The target is a helix-turn-helix domain from Pseudomonadota.

Target sequence: MNTIQASKLFESLSSPIRLAIFQQLTAAGSTGMIAGDLAKQLNLAPNNVSFHLKSLLHSGLVRVVQEGRHMRYFAELDLMMALTHFLTQNCCSQTGESCQ

Starting minibinder sequence: SYLERERRKFKEELPMVEQNIKNAEAKIAEVRAAVAASGSKEDRERLARLLAHRANLKFIRQLIRFLIEVLRRRIAQ

Predicted structure:
């Protein structure tokens, strides 16, 4: 993971709504969720959820599979973990070295 | 297991990030005093960078806390 990738992922996760979507998809695991169910679960307008899913898709934190007339979304948990380790290591280096 | 190992890593990282937040807060307090005393542009710019750094650390803390809980649930499944 490089700084350009990490910056893109960081920006995508800087929204409380996008974090909430990511949590719902992580809880759904291998089942995933369709956008309509995410909207219901989060009490958000469907267009609002679709806007945020587009950002998460673009950053790679979410993947999508077409399932008939619906798109089913899944969280990329491994990428989220890699990002968080990277941010921890690199953000702390501004004070001299690592956070250790 | 893989998920258990990752969760343990995040639990070890959390105190280090929390200490860095405390260090940043102490430095912010020092620079706020300098801004109040001198009002220099250099001190105001330094303060802005420290505030951004603290905000980034707090966001990283939020991500770590989120992942510790998410991984607990996945391990329990």

All structures and changes in binding described here come from prediction, not from measurement.

The first mutant, F10W/F59L, is predicted to diminish binding sharply. In the binder's first helix, F10 lies against target M81, T84 and H85; the larger tryptophan trades M81 for T88, and binder Y2 and E13 lose their hydrogen bonds to target D78 and H85. In the second helix, leucine at 59 keeps target F10 but misses L13 and S14, which phenylalanine reaches. Either mutation could be responsible.

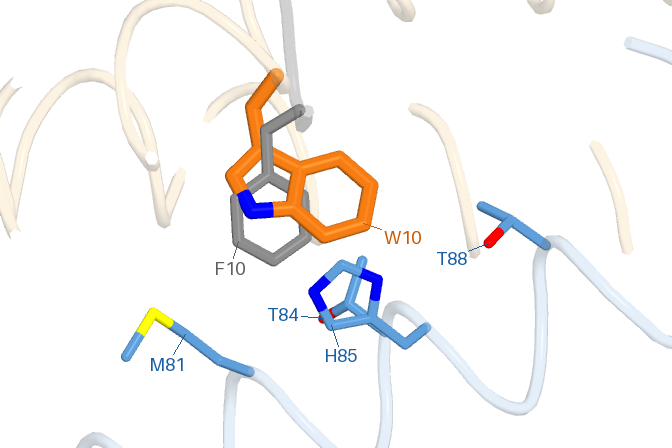
F10W beside target M81, T84, H85 and T88, with the old side chain in gray, the new one in orange and target residues in blue. Dashes in these pictures mark polar contacts in a single prediction; the text follows the consensus of the predictions, so the two can differ.

With F10Y/Q62N/V70A/Q77I, computed binding falls far below the start. Tyrosine at binder position 10 gives up target H85, and the same hydrogen bonds from binder Y2 and E13 disappear. Late in the second helix, the small A70 keeps target T26 but loses L77. Binder N62 makes no lasting contact, while I77, at the chain's end, settles against target A27.

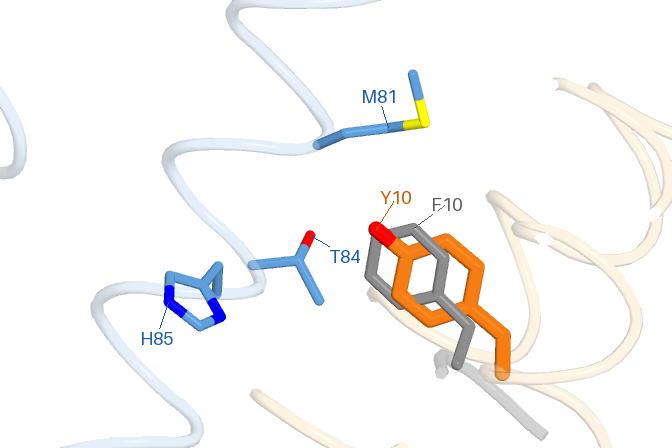
F10Y with target M81, T84 and H85.

F10S/N20L/I60T/I64T also lowers computed binding greatly. Binder S10 only grazes target H85, T60 keeps target L87 but loses T88 and C91, and T64 has no stable partner. Shrinking these hydrophobic side chains probably leaves the interface poorly filled. Binder L20, in the first helix, exchanges target C92 for C91 and C99.

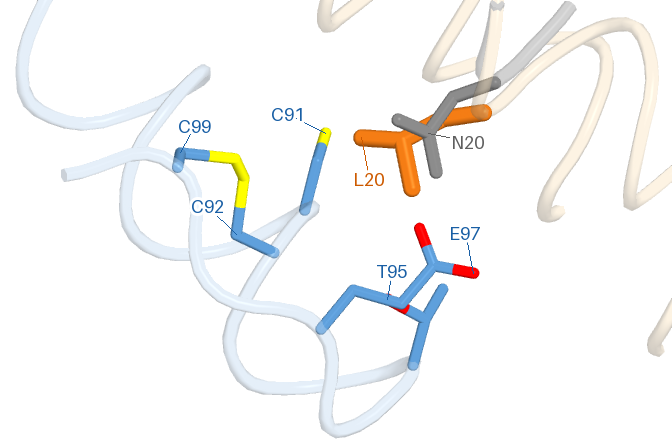
N20L with target C91, C92, T95, E97 and C99.

I60L/F66W is predicted to boost binding and becomes the running best. Both mutations lie in the second helix. Leucine at 60 keeps target L87 and T88 and swaps C91 for T84. Tryptophan at 66 retains target F22, Q23 and M80, and its broader ring adds T26. Binder R74 also gains a hydrogen bond to the target T26 backbone and contact with L77. Fuller packing is a plausible cause, though neither mutation is tested alone.

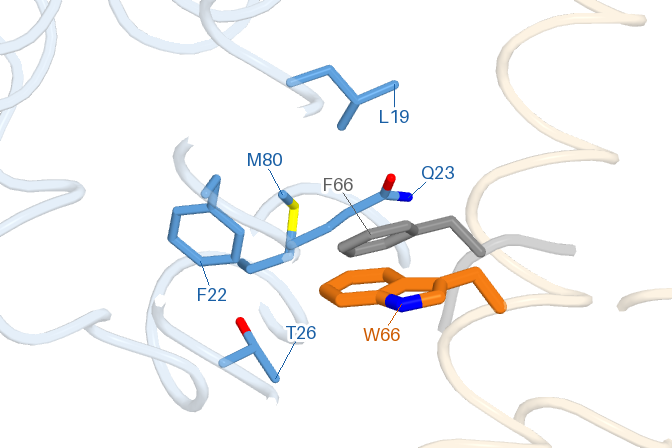
F66W with target L19, F22, Q23, T26 and M80.

On this new background, N20F/H53L sends computed binding steeply down. Binder N20 only brushes target E97 and C99, and H53, in the second helix, has no consistent contact. Their replacements meet target T88 and T95 respectively, but the binder shifts. Its Y2 loses target D78 and M81, and its E6 ends up near D78, where the like charges may repel.

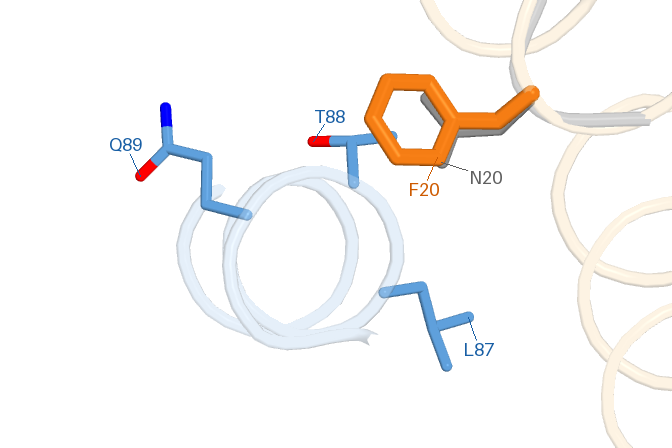
N20F with target L87, T88 and Q89, the old binder superimposed on the new pose.

L57K/I64L is predicted to diminish binding severely. In the second helix, lysine at 57 still touches target C91, and leucine at 64 sits more firmly against target T84 than isoleucine does. Elsewhere, binder E13 loses its hydrogen bond to target H85, and binder F59 and W66 lose target L19 and Q23. A charge in place of leucine may be costly, but the local contacts do not explain so large a drop.

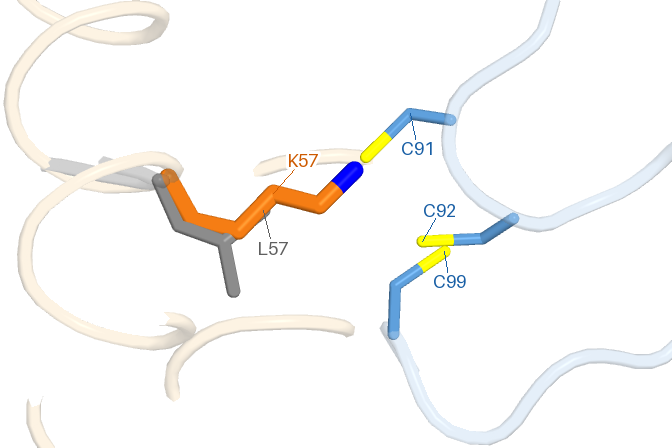
L57K with target C91, C92 and C99, the old binder overlaid on the new pose.

Computed binding drops a long way with F10W/L60Q, and the binder cannot be placed reliably. In the running best, binder F10 and L60 both press on the target helix carrying T84. Enlarging one and making the other polar may spoil that fit, although there are no dependable new contacts to check.

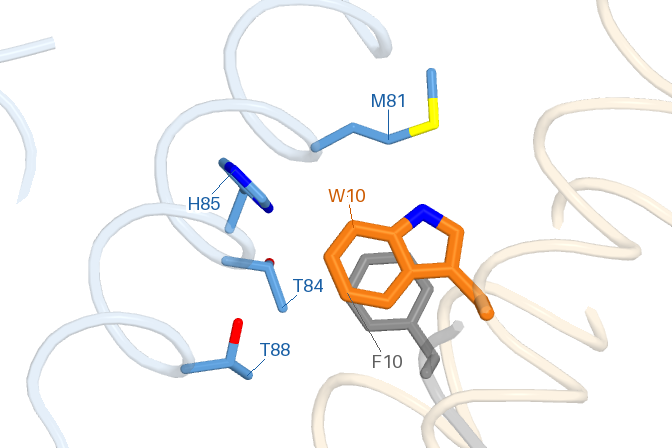
F10W with target M81, T84, H85 and T88.

For K9I/N20W/A29E/I64N, computed binding goes down. In the first helix, I9 keeps target H85, W20 reaches target T88 and C99, and E29, like the alanine before it, has no regular partner. Binder N64 still only skims target T84 and T88. Binder N23 and K27 gain hydrogen bonds to the backbone of the target's tail, while binder F59 loses target L19. The contacts give no clear reason for the decline.

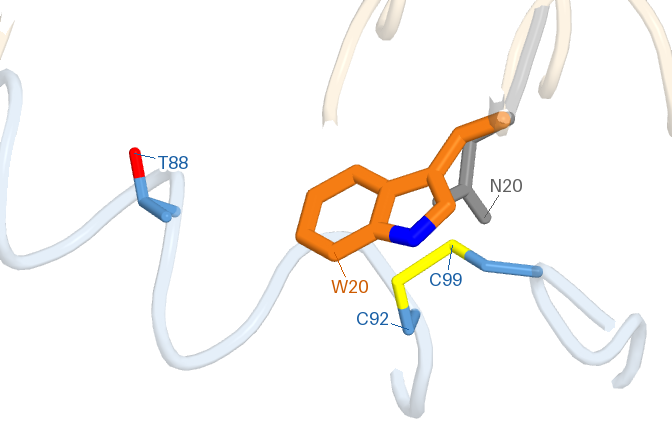
N20W with target T88, C92 and C99, the old binder superimposed on the new pose.

F10K/N23S/H53Y/L63Y brings a large fall in computed binding and leaves the binding mode uncertain. In the running best, binder N23 and H53 make no lasting contact, and L63 lightly touches target L19 and T84. Replacing binder F10 with a charged lysine removes an aromatic ring from beside target M81, a likely cost, though the bulkier Y63 could also interfere.

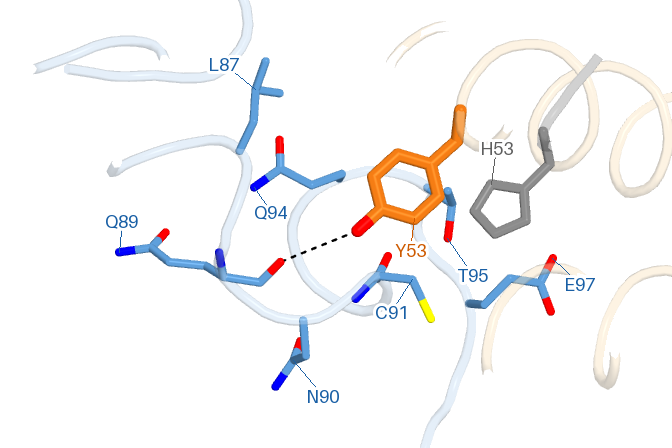
H53Y with target L87, Q89, N90, C91, Q94, T95 and E97.

F10H/E13R/F59W/L71R is likewise predicted to diminish binding greatly, with no trustworthy placement. Binder F10 and L71, which both contact target M81, become polar or charged. Binder E13, hydrogen bonded to target H85, reverses its charge, and binder F59 grows beside target F10 and L19. Any of these could disturb the interface.

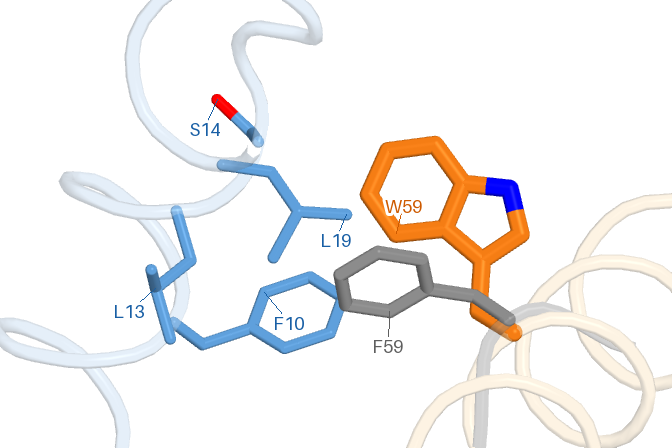
F59W with target F10, L13, S14 and L19, the mutant overlaid on the earlier design's pose.

Y2Q/L60P/I64V/W66R takes computed binding far down. At the start of the first helix, Q2 loses the tyrosine's hydrogen bond to target D78 and its contact with M81. Binder P60 keeps only target L87, and proline tends to break helices. Binder R66 keeps target Q23 but abandons F22, T26 and M80, a surface that probably prefers a ring. Binder V64 remains marginal against target T84 and T88.

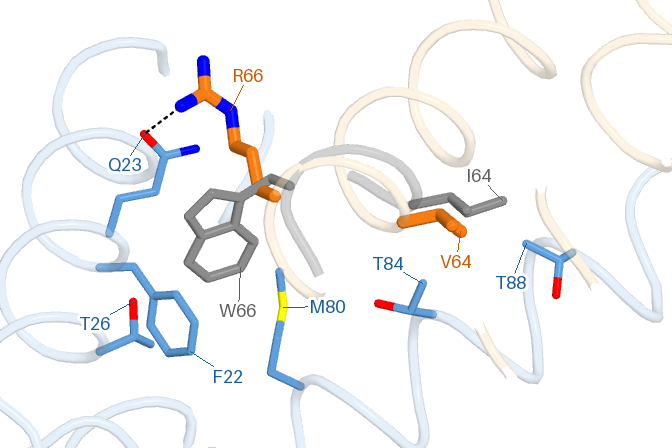
W66R and I64V with target F22, Q23, T26, M80, T84 and T88.

With V17S/L71N, computed binding declines steeply and the position of the binder is again unresolved. Binder V17, in the first helix, hardly meets target T88, while L71, late in the second, rests on target M81. Small polar replacements could weaken that packing or the packing between the binder's own helices.

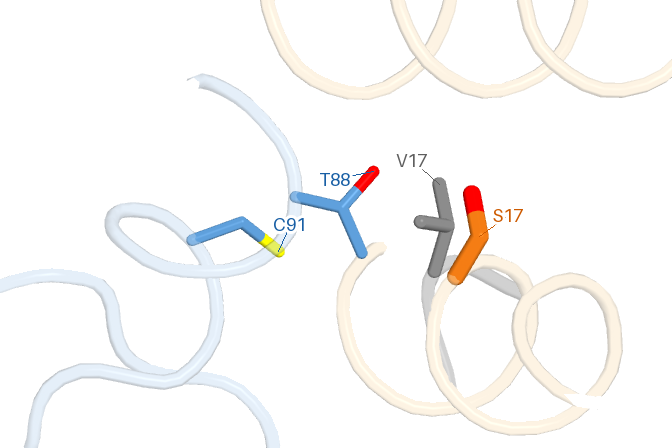
V17S with target T88 and C91, the mutant superimposed on the earlier design's pose.

H53M/F59L is predicted to diminish binding heavily. Methionine at binder position 53 finds target C91 and T95, where histidine has no stable contact, and binder R46 forms a salt bridge with target E97. However, leucine at 59 keeps only target F10, losing L19, and the binder moves. The shorter side chain may anchor this edge less well.

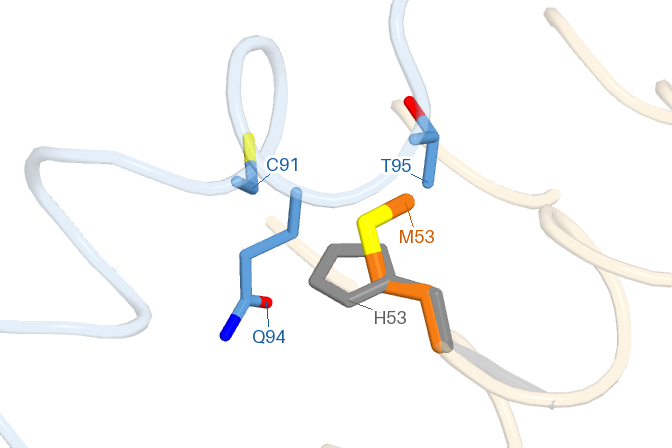
H53M with target C91, Q94 and T95, the old binder overlaid on the new pose.

Computed binding goes down for E13D/N20H/H53W/L60I. Binder W53 hydrogen bonds to the target C91 backbone and lies against T95 and C99, while binder H20 meets target C92 and C99. Meanwhile, the shorter D13 loses target H85, and isoleucine at 60 loses target T84. These losses on the target helix seem to outweigh the gains along its tail.

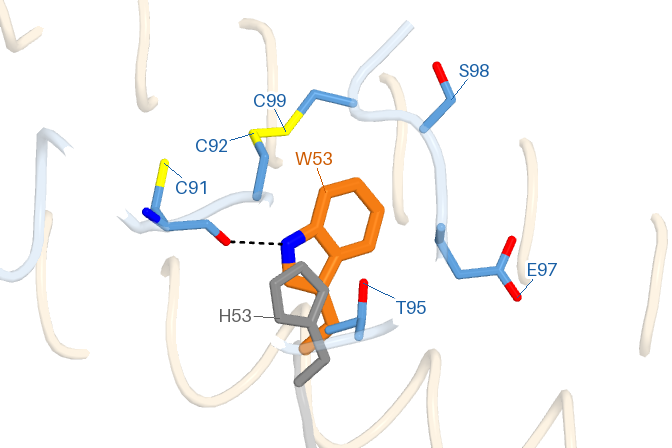
H53W with target C91, C92, T95, E97, S98 and C99.

N20F/H53L/L63I/I64H is predicted to boost binding and takes over as the running best. Binder F20 now rests on target C99, and L53 on target T95, E97 and C99. In the second helix, I63 fits against target L19, M80 and T84, where leucine made only light contact. Binder H64 firms up the contact with target T84 and hydrogen bonds to T88, as binder E13 now does too. Since N20F/H53L alone lowers computed binding, the added pair L63I/I64H makes the difference, perhaps by holding the binder in place so that F20 and L53 can engage the tail.

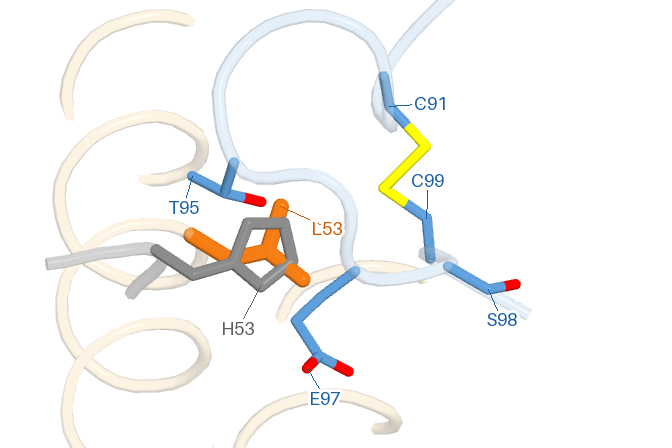
H53L with target C91, T95, E97, S98 and C99.

Against this running best, E6Q/F59L/L60I/H64T lowers computed binding sharply. Binder Q6, in the first helix, hydrogen bonds to target D78 instead of H85 and leaves M81. Binder L59 retains target L13 but loses F10 and L19, and binder T64 lacks the histidine's bond to target T88. Binder I60 trades target T88 for F10 and L83 as the whole binder shifts, suggesting that the replaced side chains help set its position.

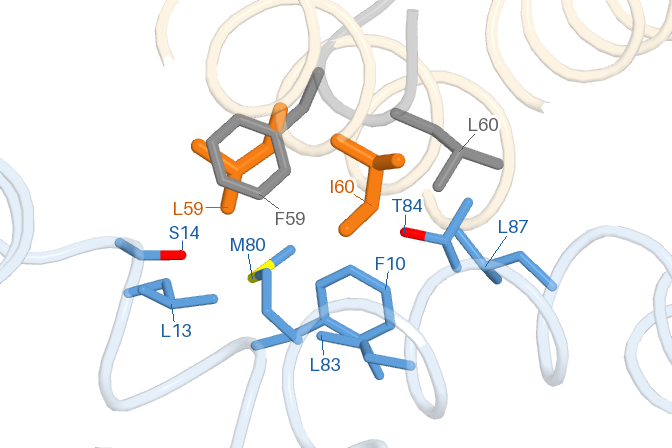
L60I and F59L with target F10, L13, S14, M80, L83, T84 and L87.

L60H/R74Q is predicted to diminish binding. Histidine at binder position 60 keeps target T84 and L87 and exchanges T88 for F10, placing a polar ring among hydrophobic residues. Near the end of the second helix, the shorter Q74 only brushes target T26 and L77, without arginine's hydrogen bond to the T26 backbone. Binder E13 also loses its bond to target T88. Both mutations plausibly contribute.

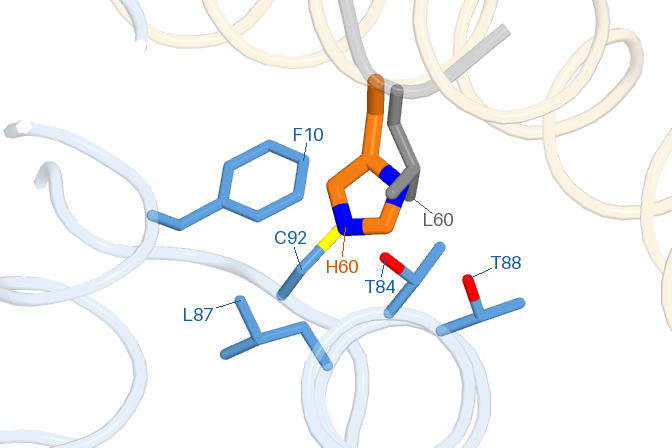
L60H with target F10, T84, L87, T88 and C92.

The best design overall carries N20F/H53L/I60L/L63I/I64H/F66W. Its computed binding is far above the start, and its interface is predicted with confidence.

Final sequence: SYLERERRKFKEELPMVEQFIKNAEAKIAEVRAAVAASGSKEDRERLARLLALRANLKFLRQIHRWLIEVLRRRIAQ

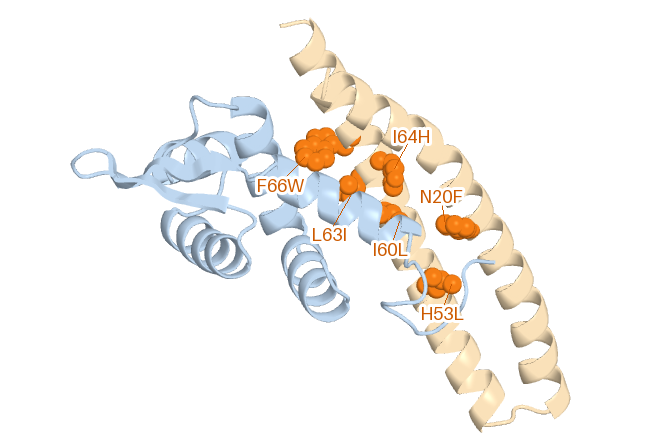
The final complex, with the target in pale blue, the binder in pale orange and side chains that differ from the start as orange spheres.

For this target, the predictions favor close, mostly hydrophobic packing along the target helix from M80 to T88. The binder supplies phenylalanine at 10, leucine at 60, 67 and 71, and isoleucine at 63. On the neighboring target surface they favor aromatic rings: binder F59 against target F10, L13 and L19, and binder W66 against target F22, Q23, T26 and M80.

The favored polar side chains have hydrogen-bond partners within reach. Binder Y2 pairs with target D78, binder E6 and E13 with target H85, binder E13 and H64 with target T88, and binder R74 with the target T26 backbone. Along the target's tail, binder F20, L53 and L57 cover C99, binder N23 and K27 bond to the backbone, and binder R46 and R49 form salt bridges with E97. Added tail contacts accompany a predicted gain only when I63 and H64 are also present.

The predictions argue against replacing binder F10 or F59, putting polar residues or proline at 60, putting polar residues at 71, and shortening E13 or R74. Every mutant changes several positions, so these preferences describe combinations more securely than single residues.